# Side-chain replacements in a minibinder against an HPF/RaiA protein

A glutamate, flanked by a histidine and a valine on an exposed β-sheet, marked the middle of the site. The target was an HPF/RaiA family ribosome-associated protein from Hydrogenophaga sp., and the binder had 81 residues. All structures and binding effects described here were computed, not measured.

Target sequence: MKVNFARWGFSDWDTPQNEDSTMKIQVNTDAHIDGHEQLSEGVTRTVSHVLKRFQDHVTRVEVHLSDLNGEKGGQPDKRCVMEARLEGRQPVAATDVAGSLDQAVRGAVEKLARLIDSQLGRASSNERSPVKPTAD

Starting binder: PPDDGDAYVITPEFILEVFRILREAGFPLPPEAEQRAVAEKGYDTPSNIFYANMKPGATDEERDRFYNALLDAFEEAARRQ

Here is the predicted structure of the unmutated complex.
Amino acid sequence: MKVNFARWGFSDWDTPQNEDSTMKIQVNTDAHIDGHEQLSEGVTRTVSHVLKRFQDHVTRVEVHLSDLNGEKGGQPDKRCVMEARLEGRQPVAATDVAGSLDQAVRGAVEKLARLIDSQLGRASSNERSPVKPTAD
Amino acid sequence: PPDDGDAYVITPEFILEVFRILREAGFPLPPEAEQRAVAEKGYDTPSNIFYANMKPGATDEERDRFYNALLDAFEEAARRQ
Repeated sequence: MKVNFARWGFSDWDTPQNEDSTMKIQVNTDAHIDGHEQLSEGVTRTVSHVLKRFQDHVTRVEVHLSDLNGEKGGQPDKRCVMEARLEGRQPVAATDVAGSLDQAVRGAVEKLARLIDSQLGRASSNERSPVKPTAD
Repeated sequence: PPDDGDAYVITPEFILEVFRILREAGFPLPPEAEQRAVAEKGYDTPSNIFYANMKPGATDEERDRFYNALLDAFEEAARRQ
């Protein structure tokens, strides 16, 4: 049991907000992919970088990597299925297959970024009124 | 092969279709009420489906087989959207 030092925050709301607004990234691999810790670190950096402009909206990303059994080398046989959890919306996912794990991750996250941009509405539409109404 | 040049939205219907595909592939599934609960939550979907279907004591081969079948089902369900 963790003692929660609740800052005299507003009892109308939930617990105190996270002081760390970093999106959470989970990397899962099949049993044949080596170097999970090192791979996970690199994937996390790539996903964080590409999705940086959405960090206030994307709360979690799941990255699922598999080797499609490329016994014959030279074929694109690494797959990435990536799901992003969007605050207040249905999740979105993307898939890419490539000749390396890094390429599959990059392809998937770039496809995902395009859809997230579309799902959140075009930024120009949402920027017309940066000053909030008197709701506070 | 699926048209995986694009991203797709995960809806409750998508998740239920993933379960249907896994059932058709012969994998044991949780009760339908639990499947609907996963679909209604609609977050952390690959992990939630994986863990809902995997019992303690599964071998690495069993986990791998199911994991890849799950990812195949995601692709197939996406094609059906």

Each variant was built on the incumbent, the best design up to that point, and compared with it.

## I10S/P46R

Binder loop residue Ile10 lay against target Pro91 and Ala93, and binder Pro46, in helix 3, against target His64 and Glu83. Once both replacements were in, predicted affinity was far lower. Arg46 formed a salt bridge with Glu83, while Ser10 kept the backbone hydrogen bond to Pro91 but lost Ala93. Reduced nonpolar packing or arginine's bulk could have been responsible.

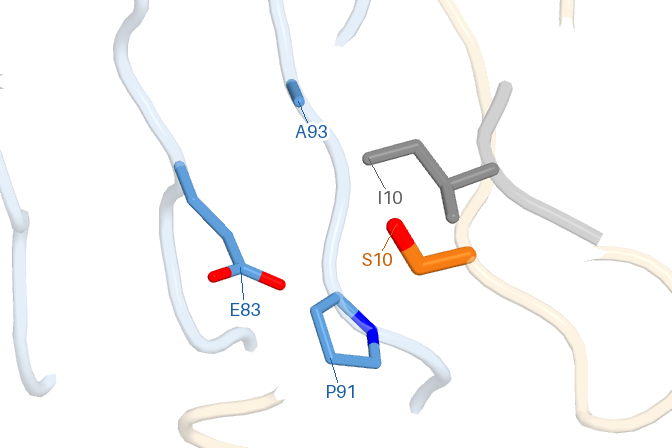
I10S beside target Glu83, Pro91 and Ala93, with the old side chain gray, the new one orange and target residues blue. Here and below, any dashes link polar atoms that lie close in one sampled model; only those that persist from model to model count as bonds in the text.

## A7N/N68D

Binder loop residue Ala7 touched target Ala94, Lys111 and Leu115, and Asn68, in binder helix 4, hydrogen-bonded to target Ser66. There was reason to expect much weaker binding from this pair. No reliable bound arrangement emerged, so contacts could not explain the result.

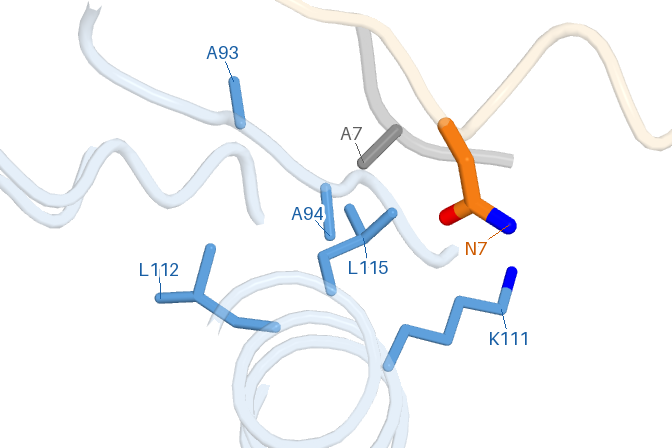
A7N near target Ala94, Lys111 and Leu115.

## L71I

Leu71, in binder helix 4, rested on target His64, Arg79 and Val81. As long as L71I was included, the binder was predicted to underperform the incumbent. Ile71 and binder Tyr67 both lost His64, suggesting that a side chain branched near the backbone fitted this patch poorly.

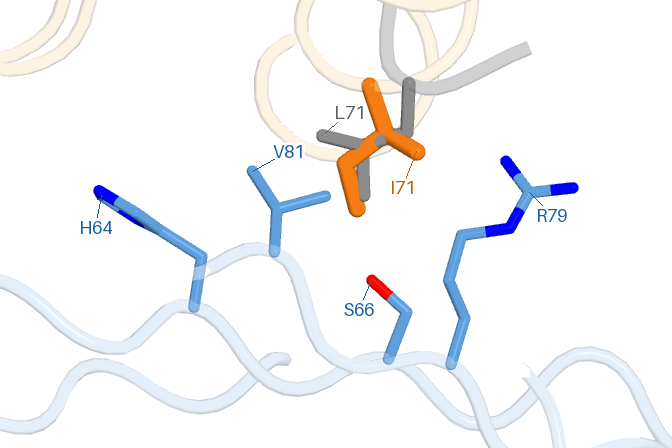
L71I facing target His64, Arg79 and Val81.

## D4L/L71F

Binder loop residue Asp4 grazed target Lys111, while Leu71 covered the target's His64 patch. The computed binding verdict was an improvement, and this variant became the incumbent. Leu4 found no lasting contact, and Phe71 lay on target His64 and Val81. The ring may have suited the histidine, but neither replacement was tested alone.

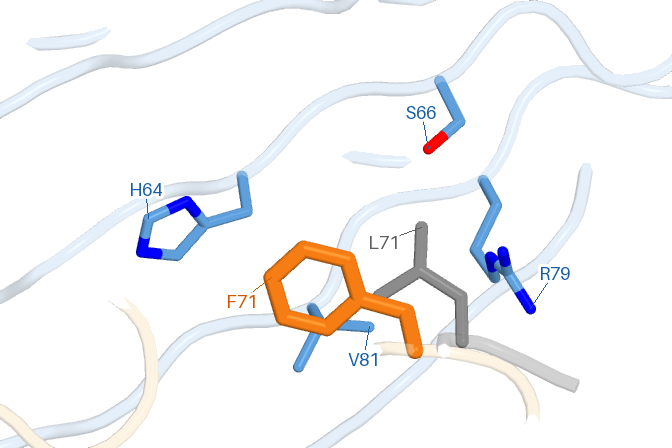
L71F facing target His64, Arg79 and Val81.

## T11V/E34P

Binder loop residue Thr11 brushed target Gln90, and Glu34, in binder helix 2, had no persistent target partner. With both replacements in place, predicted engagement was far worse. The variant could not be placed reliably on the target. Proline may have disrupted the helix, though its effect was not isolated.

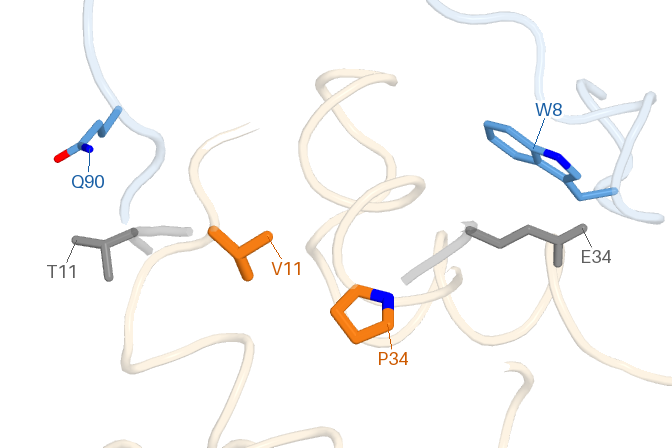
T11V/E34P laid onto the earlier design's pose, with target Trp8 and Gln90.

## T45S

Thr45, in binder helix 3, hydrogen-bonded to target Glu83 through both backbone and side chain. Once T45S was in, modelled affinity was lower. Ser45 bonded to target Glu62 and Glu83, and the binder shifted. Threonine's methyl group may have helped hold the local geometry.

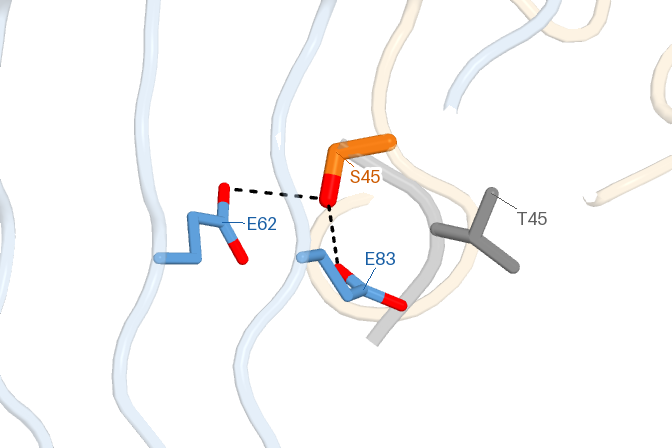
T45S beside target Glu62 and Glu83.

## K41A/D64S

Binder Lys41, in helix 2, made no lasting contact. Binder Asp64, in helix 4, hydrogen-bonded to target His32 and the Ala31 backbone, close to the like charge of target Asp30. There was reason to expect weaker binding from the pair. The binder moved, with Ser64 only skimming that loop and Ala41 grazing target Pro91. The lost hydrogen bonds perhaps outweighed any relief from repulsion.

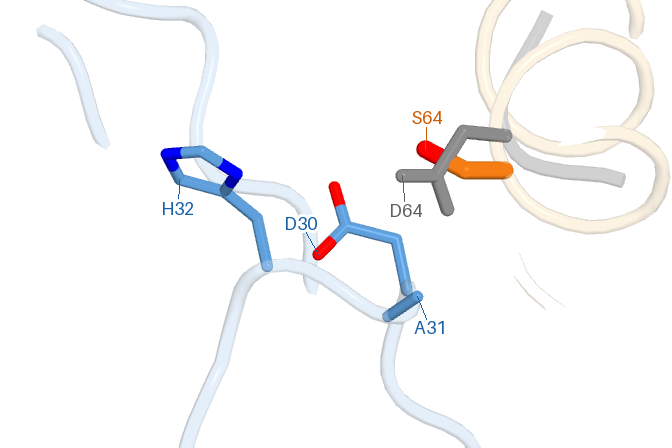
D64S beside target Asp30, Ala31 and His32.

## P46T/N48Q

In binder helix 3, Pro46 met target His64 and Glu83, while Asn48 had no regular partner. As long as both replacements were included, predicted binding tracked the incumbent closely, and neither was kept. Thr46 hydrogen-bonded to target Glu62, His64 and Glu83, and Gln48 brushed target Trp13. The new bonds may only have repaid the cost of removing water from polar groups.

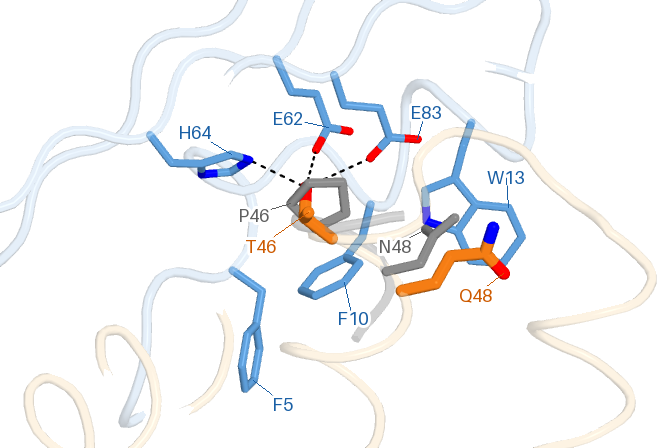
P46T/N48Q with target Trp13, Glu62, His64 and Glu83.

## I10Y

Binder Ile10 sat among target Glu83, Pro91 and Ala93. The predicted binding verdict for I10Y was a large deterioration. Tyr10 retained those contacts, which therefore explained little, although binder Thr45 lost its backbone bond to Glu83. The ring may have been too bulky.

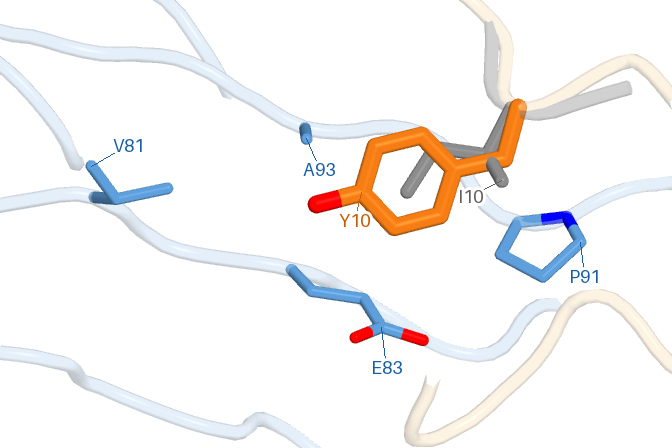
I10Y among target Glu83, Pro91 and Ala93.

## N68H

Binder Asn68 hydrogen-bonded to target Ser66 and, through its backbone, to target Arg79. With N68H in place, the target was predicted to be engaged better, and this variant became the incumbent. His68 kept the backbone bond, lay against target Ser66 and Leu68, and hydrogen-bonded to target Asp30. Its ring probably combined a broader packing surface with the reach to meet that acid.

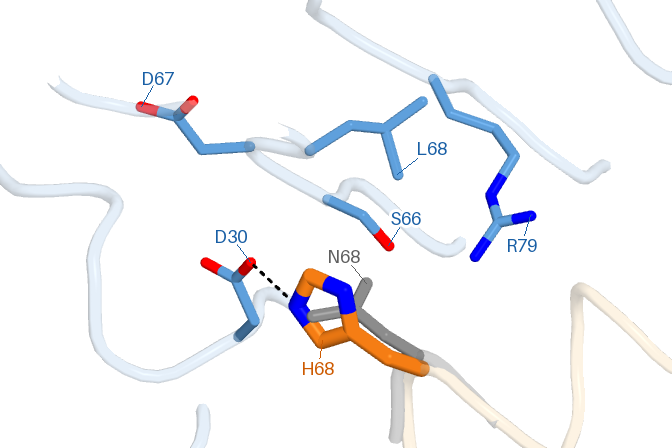
N68H near target Asp30, Ser66, Leu68 and Arg79.

## A7I

Binder Ala7 nestled against target Ala94, Lys111 and Leu115, where sheet met helix. Once A7I was in, computed affinity was lower. Ile7 touched the same residues while contacts elsewhere rearranged, hinting that the extra bulk disturbed the fit.

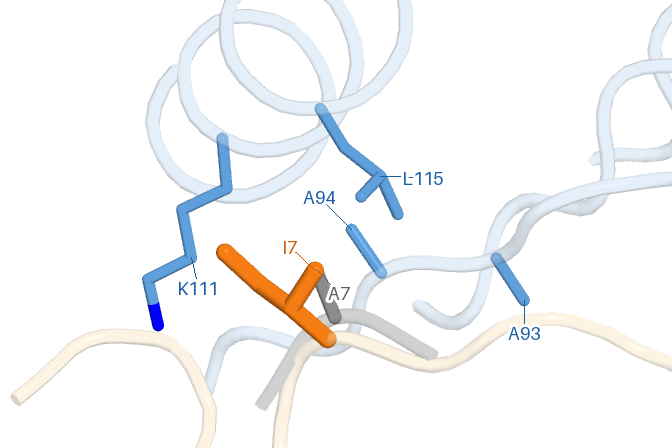
A7I against target Ala94, Lys111 and Leu115.

## L4M/P46Q

Binder Leu4 grazed target Lys111 and Arg114, and binder Pro46 rested on target Glu62, His64 and Glu83. There was reason to expect that the pair weakened binding. Met4 had no stable contact. Gln46 hydrogen-bonded to His64 and, through its backbone, to Glu83, but lost Glu62. A long side chain may have fitted poorly so near the sheet.

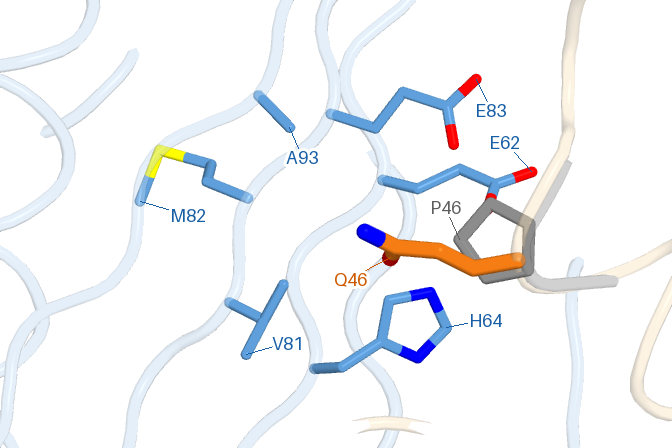
P46Q beside target Glu62, His64 and Glu83.

## F71V

Binder Phe71 covered target His64 and Val81. As long as F71V was included, the binder was predicted to fall far behind the incumbent. Val71 touched target Arg79 and Val81 but missed His64, and the pose changed. Like isoleucine, β-branched valine apparently could not span the patch.

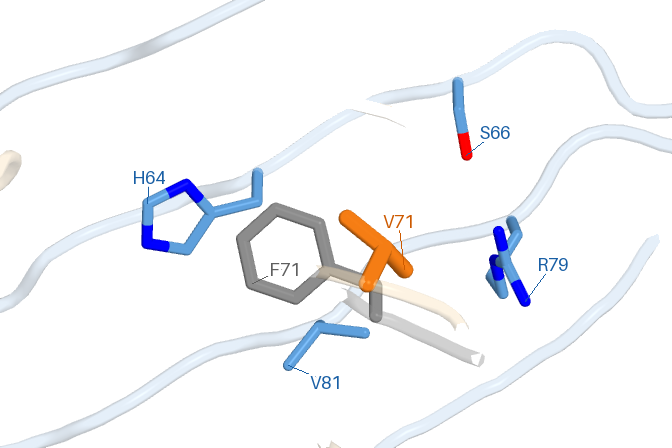
F71V facing target His64, Arg79 and Val81.

## L4T/R63M

Binder Leu4 lightly touched target Lys111 and Arg114, and Arg63, in binder helix 4, leaned on target Trp8. The computed verdict was roughly steady binding, and the incumbent stayed. Thr4 had no lasting partner, while Met63 met target Phe5, possibly trading one aromatic contact for a comparable one.

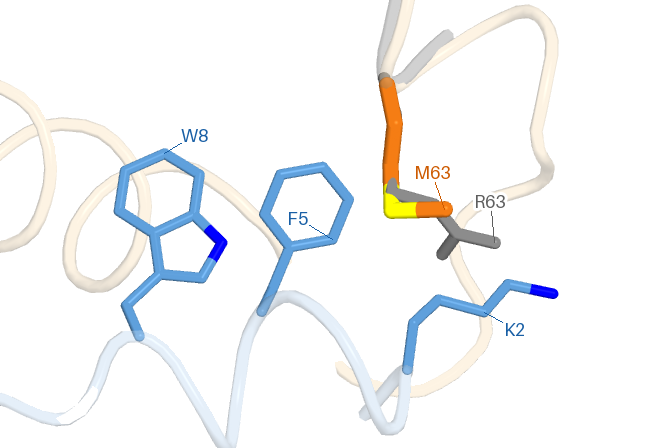
R63M near target Phe5 and Trp8.

## S47G

Ser47, in binder helix 3, hydrogen-bonded to target Trp13 and Glu62. With S47G in place, modelled engagement was worse. Gly47 merely brushed target Phe10 and Glu62, so the missing hydroxyl was a likely cause.

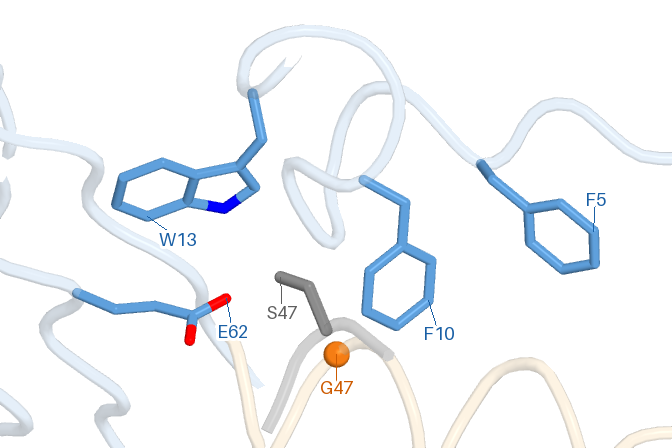
S47G near target Phe10, Trp13 and Glu62.

## P46G/F71L

Binder Pro46 contacted target Glu62, His64 and Glu83, and binder Phe71 lay on target His64 and Val81. Once both replacements were in, predicted affinity was higher, making this the incumbent. Gly46 bonded through its backbone to Glu83, and the restored Leu71 spanned target His64, Arg79 and Val81. Glycine offered the amide hydrogen that proline lacked, as threonine and glutamine had, but without their bulk. That may have helped, although credit could not be divided between the replacements.

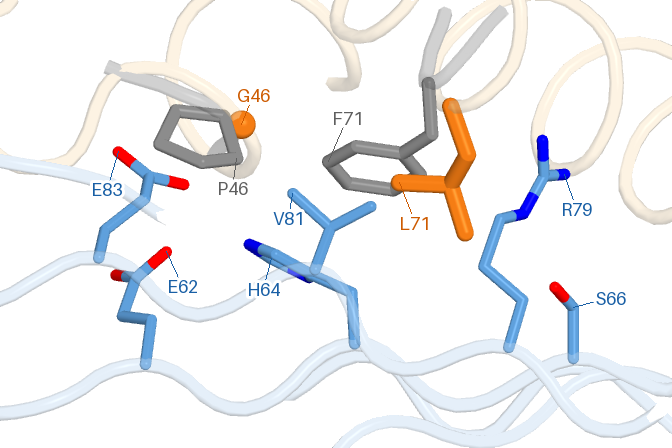
P46G/F71L with target His64, Arg79, Val81 and Glu83.

## G42I/Y67T

Binder loop residue Gly42 grazed target Pro91. Tyr67, in binder helix 4, contacted target Phe5, Asn28, Thr29, Asp30, His64 and Leu65, hydrogen-bonding to the Asn28 and Leu65 backbones. With both replacements in place, predicted engagement was far worse. The binder shifted, Ile42 found no stable partner, and Thr67 scarcely reached His64. Losing tyrosine's ring and hydroxyl was a plausible cause, though loop strain from Ile42 could have contributed.

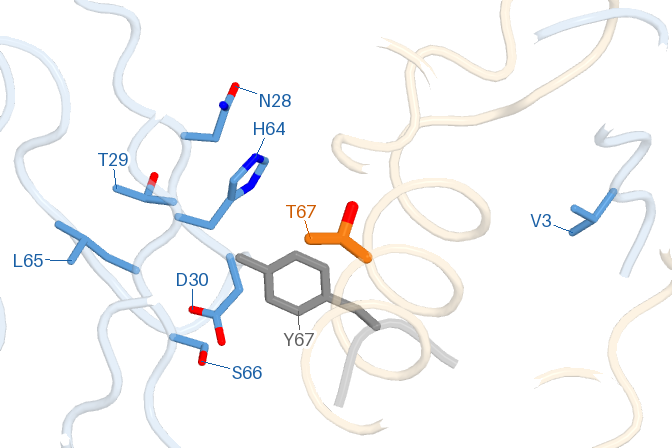
Y67T near target Asn28, Asp30, His64 and Leu65.

## The final design and what the target favored

The best design carried D4L/P46G/N68H, with Leu71 restored, and was predicted to bind far better than the start.

Final binder: PPDLGDAYVITPEFILEVFRILREAGFPLPPEAEQRAVAEKGYDTGSNIFYANMKPGATDEERDRFYHALLDAFEEAARRQ

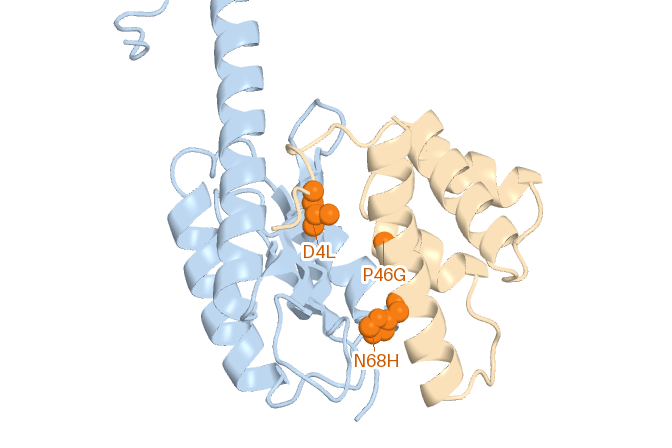
The final complex, with the target pale blue, the binder pale orange and side chains that differ from the start as orange spheres.

In the binder's first loop, the predictions favored small Ala7 against the target helix and medium-sized, nonpolar Ile10 over target Pro91 and Ala93. Binder Leu4 ended up on target Thr95, Asp96 and Val97, but its own contribution remained uncertain.

In binder helix 3, they favored Thr45 and Ser47 facing target Glu83 and Glu62, with glycine between them in the best combination. In binder helix 4, they favored His68 reaching target Asp30, and leucine or phenylalanine at position 71 covering target His64 and Val81. Paired replacements also argued for keeping binder Asp64 and Tyr67, both bonded to the target backbone.

The predictions disfavored extra bulk at binder positions 7 and 10, β-branching at 71, and trimming side chains at 45 or 47. Variants that added side-chain hydrogen bonds or a salt bridge at 46 brought no predicted gain.